Engineer: The target is a cAMP receptor protein: MDEREVLRTVPIFSELSDEDISSLAHLALRKRYPKDTVVFFENEEGDFFFTILEGRIKVTILGDDGREVILSVLGPGDFFGEMALLDNEPRSATAIAVEESELLSLHRNDFQTVLNDNRSITSALIRVLSARLRRANHQISTLALLDVYGRVARVIVDMAREEGKRLRDGRIAFRRATHQEIANRIGTTRETVTRMLKDLERQGLIHVEGKEIVVQPDFEKVFD

The starting design is a 63-residue minibinder: SERIRREGRELIAENNATADRLAATLENGGDDDADHIQILKDLSTQGRKFIELVKAVEEERAQ

Here is the predicted structure of the unmutated complex.
């Protein structure tokens, strides 16, 4: 594919005129990144915006104990690295190629020129970033609002929604996951899950019938 | 912790308020490049707040 055809594969550039695509092709740089190569580190100054032509990039932060937390995994057509250019702060996260990848980059000055000259690109970025914000709200609900007890309850709610069958009295029944499966989903021990499930049953919030769990239809509201 | 839960609820409310301002700006035809650029900056700010909240959660788990 010629350079202009490659650029049109990126959704934020897909609506540009032929003239605007040609101009972008002169500004953008293409580079391949081997598997496990760091594109940029958290807290670095950031002067480049990236789009993914091929491969996959993970966006991560490191905790004080060196544990990696993956915020997202991005693929062809996605972009990243925009925050440092938009708000003039250092990189908020580390970006790493999960497999051999090819990226298209724009220097900060060129990125600003492209944004100022192309309403279609600005609008496309707004749509993608708005969608990312809505996904962040869901992640916040899972990560920040729930202790271990609430995470167990959330898993039960999710299973009821995904696999549950509504009974005639309005209750919802679903196949019981093992305590180890639940523990693995929420990052705790099997023994902790066992204790939490017993507490939920003692409170009348769930009922175990053989290989099924039965919950009230408003079970999720109890944990709000 | 209750602090982390409160901060999470506050951030969700801020994100929703940001989305509402975005919708209002686009509907009212305030469509010059400065308005769209400011919307992008606001979205970036909310994204950084999310990352800071994730860091706070991870710091609490490490203790």
């Amino acid at each position: 594919m010629d350079e202009r055809e490659v650029l049109r594969t990126v959704p934020i550039f897909s609506e540009l005129s032929d003239e605007d695509i040609s101009s972008l092709a002169h500004l953008a740089l293409r580079k391949r990144y081997p598997k496990d190569t760091v594109v940029f580190f958290e807290n670095e100054e950031g002067d480049f915006f990236f789009t993914i032509l091929e491969g996959r990039i993970k966006v991560t932060i490191l905790g004080d104990d060196g544990r990696e937390v993956i915020l997202s995994v991005l693929g062809p057509g996605d972009f990243f690295g925009e925050m440092a250019l938009l708000d003039n702060e250092p990189r908020s996260a580390t970006a790493i190629a999960v497999e051999e990848s090819e990226l298209l980059s724009l220097h900060r000055n060129d990125f600003q020129t492209v944004l100022n000259d192309n309403r279609s690109i600005t609008s496309a970025l707004i749509r993608v970033l708005s969608a990312r914000l809505r996904r962040a709200n869901h992640q916040i609900s899972t990560l920040a609002l729930l202790d271990v007890y609430g995470r167990v309850a959330r898993v039960i709610v999710d299973m009821a929604r995904e696999e549950g069958k509504r009974l005639r009295d309005g209750r919802i029944a679903f196949r019981r996951a093992t305590h180890q499966e639940i523990a693995n989903r929420i990052g705790t021990t099997r023994e902790t899950v066992t204790r939490m499930l017993k507490d939920l049953e003692r409170q009348g919030l769930i009922h175990v019938e053989g290989k099924e769990i039965v919950v009230q239809p408003d079970f999720e509201k109890v944990f709000d | 912790s209750e602090r982390i839960r409160r901060e999470g609820r506050e951030l969700i409310a801020e994100n929703n308020a940001t989305a509402d301002r975005l919708a209002a700006t686009l509907e009212n035809g305030g469509d010059d490049d400065a308005d769209h650029i400011q919307i992008l900056k606001d979205l970036s700010t909310q994204g950084r707040k999310f990352i800071e909240l994730v860091k706070a959660v991870e710091e609490e788990r490490a203790q």

Where does it sit?

Analyst: Its two helices lie along a largely hydrophobic, helical stretch of the target that includes Ile126, Leu133 and Ile140. The second also reaches target Leu86, Asp87 and the strand residues Ile61 and Leu71. Every structure and binding outcome here is computed, with nothing measured.

Engineer: What happens with Gly8→Ser, Leu43→Gly, Phe50→Leu and Val57→Thr together?

Analyst: Binder Leu43 rests on target Ile126 and Leu129, and Phe50 on target Ala136, Gln139 and Ile140, while Gly8 and Val57 only graze the surface. The mutant is predicted to be deleterious, so the start stays. Gly43 loses both partners and Leu50 keeps only Ala136. Lost hydrophobic packing is a likely cause, though no mutation is isolated.

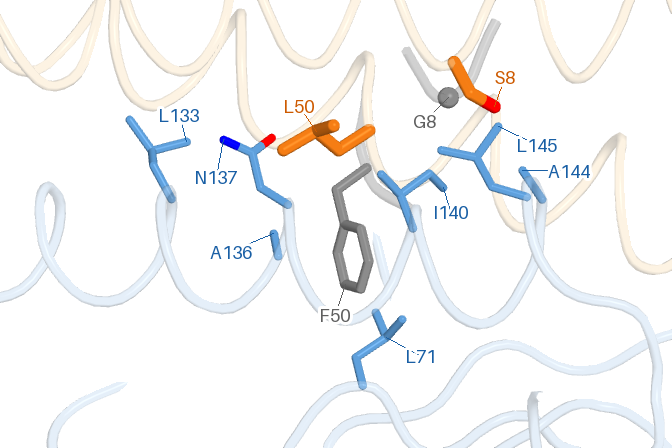
Phe50→Leu and Gly8→Ser near target Ala136, Ile140 and Leu145, with old side chains gray, new ones orange and target residues blue. Only one of the repeated predictions is pictured each time, with dashes for its possible hydrogen bonds; the text counts only contacts that most of the models share.

Engineer: And Ala19→Leu?

Analyst: Ala19, in the binder's first helix, has no lasting target contact. This mutation is predicted to be strongly beneficial and gives the new running best. Leucine reaches target Ser130, Leu133 and Arg134, probably filling space that a methyl group leaves empty.

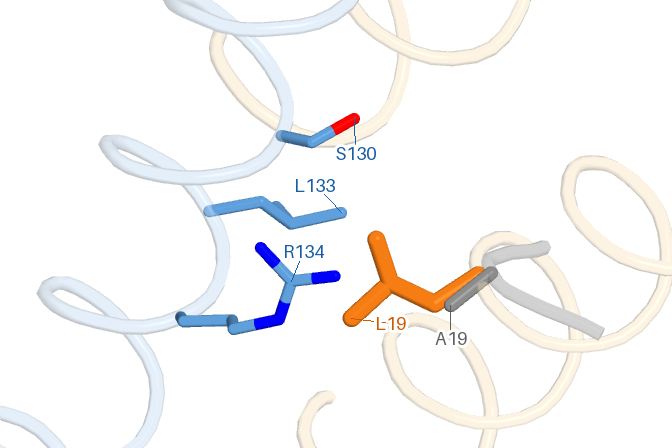
Ala19→Leu beside target Ser130, Leu133 and Arg134.

Engineer: What about Ile12→Leu, on the same helix?

Analyst: The isoleucine lies against target Asn137 and Ile140. The prediction is neutral, and Ile12 stays. Leucine keeps only Asn137, perhaps tolerably because other binder residues also cover Ile140.

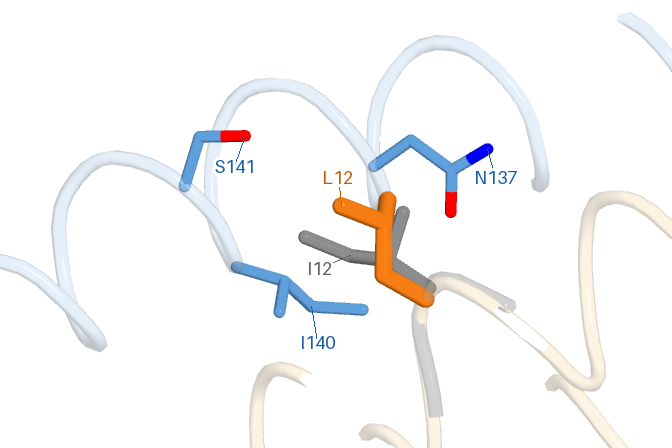
Ile12→Leu with target Asn137, Ile140 and Ser141.

Engineer: How does Asp33→Tyr fare?

Analyst: Asp33, early in the binder's second helix, forms a salt bridge with target Arg119. Replacing it is predicted to be beneficial, so Tyr33 joins Leu19 in the running best. The ring settles against target Leu115 and Asn116, and binder His36 gains a hydrogen bond to target Thr122. These contacts may outweigh the lost charge pair.

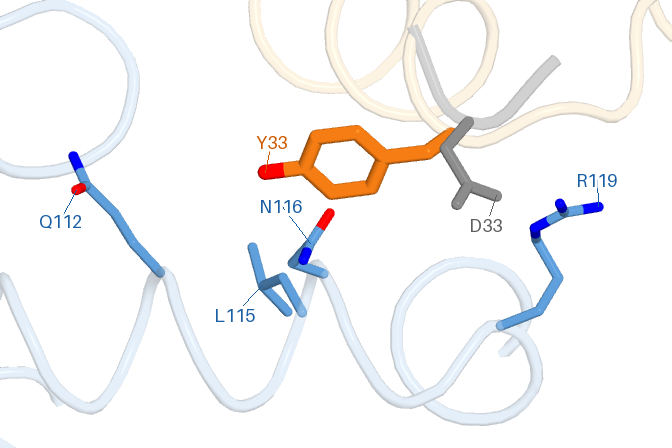
Asp33→Tyr near target Leu115, Asn116 and Arg119.

Engineer: Suppose Asp31→Ser, Asp32→Thr, Tyr33→Gln and His36→Tyr come together.

Analyst: Both loop aspartates skim target Arg119, Tyr33 has the packing just described, and His36 touches target Arg119, Thr122, Ser123 and Ile126. The set is predicted to be neutral and is not kept. Gln33 hydrogen-bonds to the target's Arg119, Thr122 and Leu115 backbone, but Tyr36 lacks histidine's bond to Thr122. Gains and losses may cancel.

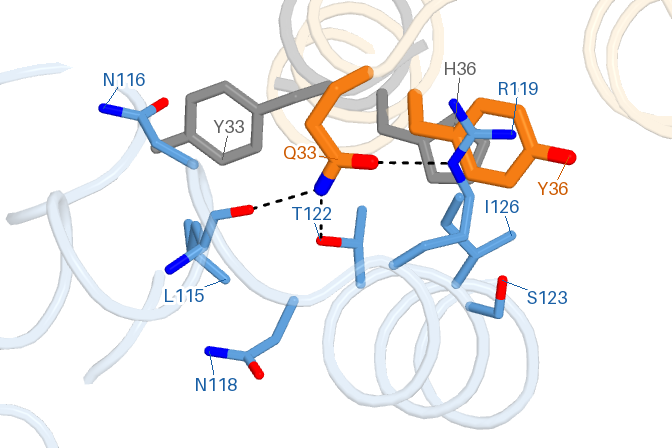
Tyr33→Gln and His36→Tyr among target Leu115, Arg119, Thr122 and Ile126.

Engineer: And Asp32→Thr alone?

Analyst: The aspartate only brushes target Arg119. This too is neutral in the prediction, leaving the running best unchanged. Threonine makes equally little contact, suggesting the position contributes little.

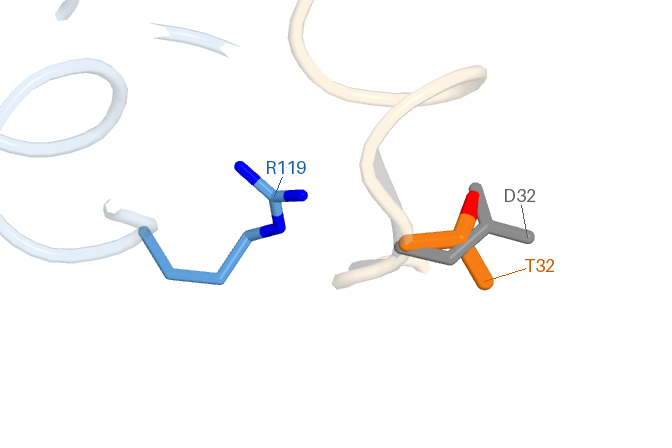
Asp32→Thr near target Arg119.

Engineer: What does Leu43→Lys do?

Analyst: In the running best, Leu43 meets target Leu129 from the middle of the second helix. Lysine is predicted to be strongly deleterious and is dropped. The binder shifts, Lys43 lies against target Leu133, and binder His36 loses target Thr122 and Ser123. The cost of burying a charge among leucines could explain the shift.

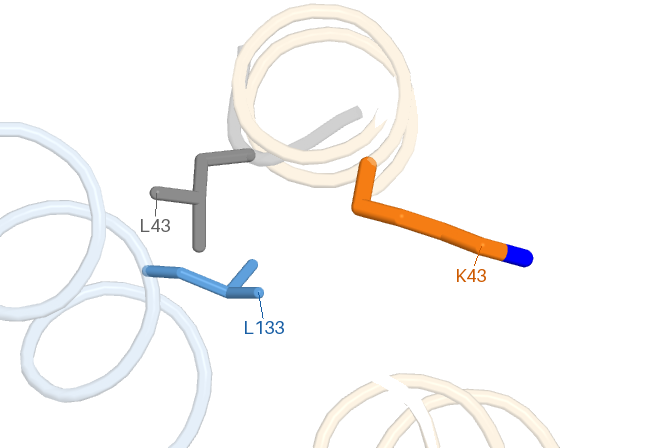
Leu43→Lys near target Leu133, with the old binder laid onto the new pose.

Engineer: What about Leu40→Tyr?

Analyst: Binder Leu40 nestles among target Leu86, Thr122, Leu125 and Ile126. The predicted effect is strongly deleterious, so leucine stays. Tyrosine trades Thr122 for target Leu115, while binder His36 loses its hydrogen bond to Thr122. The pocket probably suits neither the larger ring nor its hydroxyl.

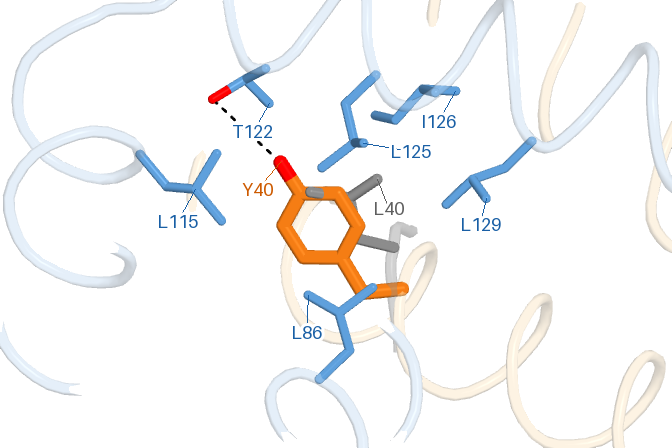
Leu40→Tyr among target Leu86, Leu115, Thr122, Leu125 and Ile126.

Engineer: How about Arg48→Lys?

Analyst: Binder Arg48 forms a salt bridge with target Asp87, hydrogen-bonds to the backbone of target Glu89 and Pro90, and touches target Met83 and Ser92. The swap is predicted to be neutral and is not carried forward. Lysine pairs with Glu89 instead, which may compensate.

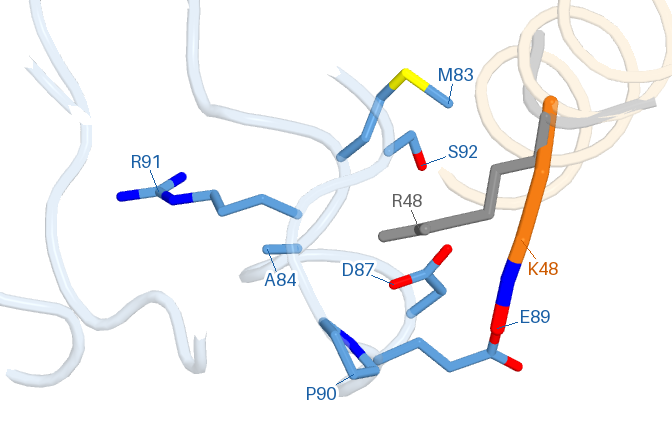
Arg48→Lys beside target Asp87, Glu89 and Pro90.

Engineer: Take Arg5→Tyr, Gly8→Phe, Ile39→Tyr and Glu59→Lys together.

Analyst: Arg5 contacts target Leu145, Gly8 grazes target Ile140 and Ala144, Ile39 meets target Ile126, and Glu59 sits near the like-charged target Asp64. This mutant is predicted to be strongly deleterious and is set aside. Tyr5 moves to Ala144, Phe8 covers Ile140 and Ala144, Tyr39 keeps Ile126, and Lys59 touches Asp64. These contacts neither explain the drop nor single out a mutation.

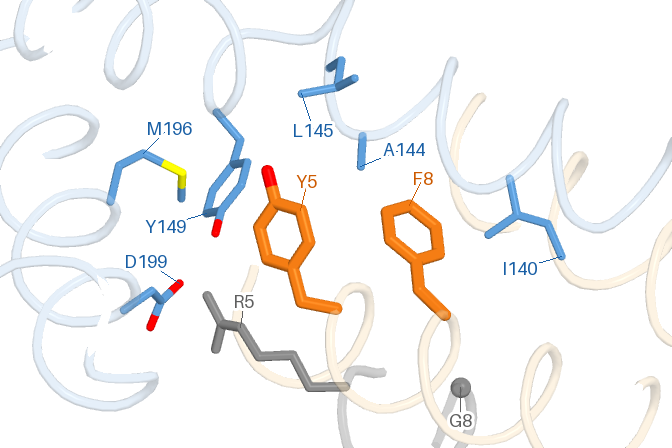
Arg5→Tyr and Gly8→Phe near target Ile140, Ala144 and Leu145.

Engineer: And Ile51→Met?

Analyst: Binder Ile51 faces target Ile61, Leu71 and Ser92. With a neutral prediction, it stays. Methionine gives up Ile61 and adds target Met83 and Ala93, apparently an even exchange of hydrophobic contacts.

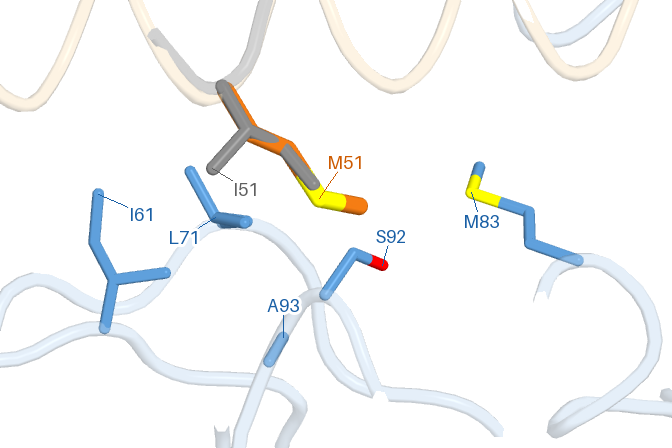
Ile51→Met among target Ile61, Leu71, Met83, Ser92 and Ala93.

Engineer: What does Arg48→His do?

Analyst: It removes arginine's salt bridge to target Asp87 and its backbone bonds along that loop. The result is predicted to be neutral, and the running best holds. Histidine touches target Met83 and hydrogen-bonds to Asp87, so a full positive charge seems dispensable.

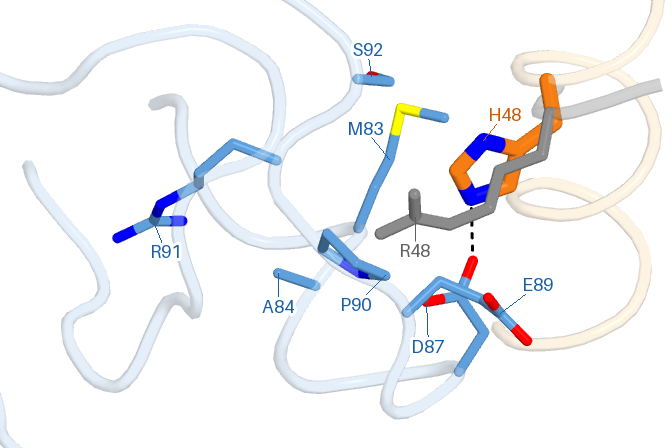
Arg48→His beside target Met83 and Asp87.

Engineer: And Arg48→Asn?

Analyst: The same arginine network around target Asp87 is at stake. Again the prediction is neutral, and arginine remains. Asparagine hydrogen-bonds to target Asp87 and Ser92. All three replacements find a polar partner in this loop, which may be all the position needs.

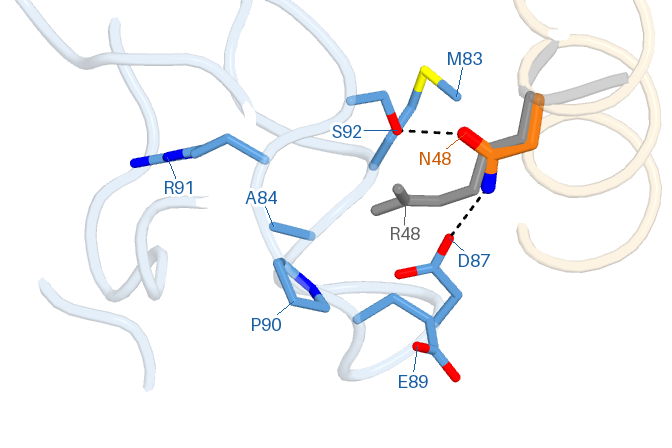
Arg48→Asn beside target Met83, Asp87 and Ser92.

Engineer: What happens with Leu22→Ala, Asp31→Ser, Tyr33→Gln and Leu53→Phe?

Analyst: Leu22 skims target Ile126 and Ser130, and Asp31 skims target Arg119. Tyr33 rests on target Leu115 and Asn116, and Leu53 on target Ile140. The combination is predicted to be beneficial and becomes the running best. Ser31 hydrogen-bonds to Arg119, and Gln33 to target Thr122 and the backbone of target Leu115 and Asn118. Phe53 spans target Ile140 and Leu143, while Ala22 stays marginal.

Ser31 and Gln33 also appear in an earlier neutral mutant, so the difference could lie in Phe53, Ala22 or keeping binder His36. No single mutation can take the credit.

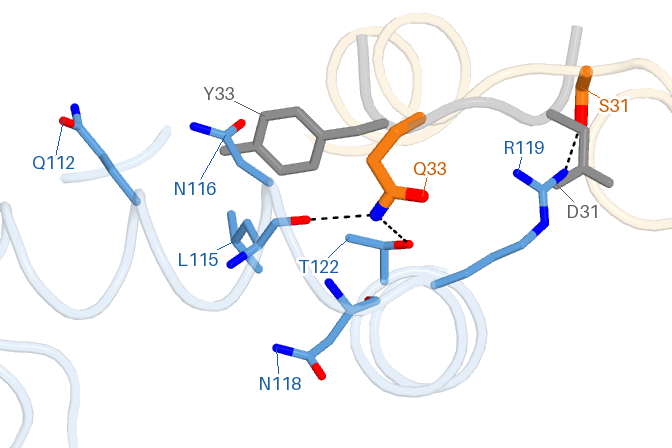
Tyr33→Gln and Asp31→Ser near target Leu115, Asn118, Arg119 and Thr122.

Engineer: What about Asp20→Ala?

Analyst: Asp20, in the binder's first helix, has no persistent target partner. The mutation is predicted to be neutral and is not kept. Alanine finds no partner either, which probably explains the indifference.

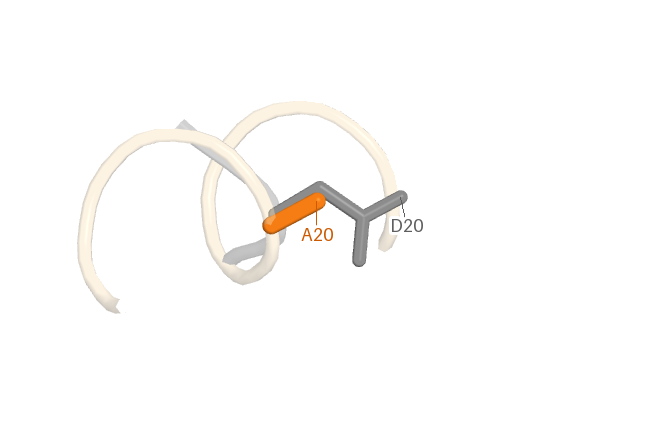
Asp20→Ala, with no target residue close enough to draw.

Engineer: Which design is best overall?

Analyst: The one carrying Ala19→Leu, Leu22→Ala, Asp31→Ser, Asp33→Gln and Leu53→Phe. It is predicted to be far better than the start, with a confidently modelled interface: SERIRREGRELIAENNATLDRAAATLENGGSDQADHIQILKDLSTQGRKFIEFVKAVEEERAQ

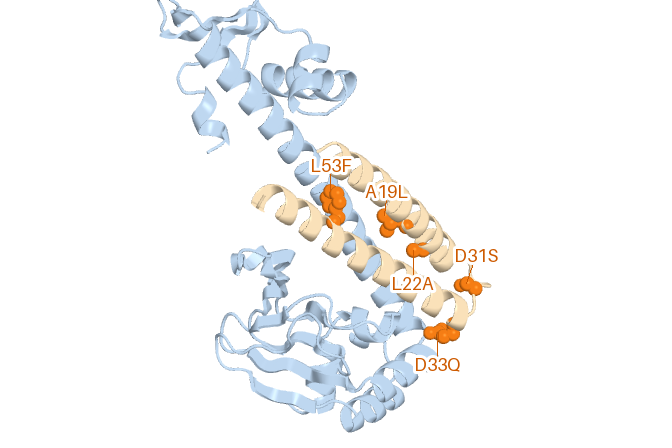
The final complex, with the target pale blue, the binder pale orange and side chains that differ from the start as orange spheres.

Engineer: So what does this target want from a binder?

Analyst: The predictions favor hydrophobic side chains along the target surface from Ile126 to Leu143. Leucine at binder position 19 is the clearest gain, and leucines at 40 and 43 appear central. Phenylalanines at 50 and 53 cover target Ile140, though their support comes only from combined mutations. Near target Arg119 and Thr122, the favored design makes hydrogen bonds through Ser31, Gln33 and His36, and tyrosine at 33 is also preferred to aspartate.

Binder position 48 accepts several polar residues, 12 and 51 tolerate a similar hydrophobic one, and 20 and 32 seem to matter little. The predictions disfavor a charge at 43, a bulky polar ring at 40, the combination that shrinks 43 and 50, and the one that puts aromatics at 5, 8 and 39 alongside Lys59.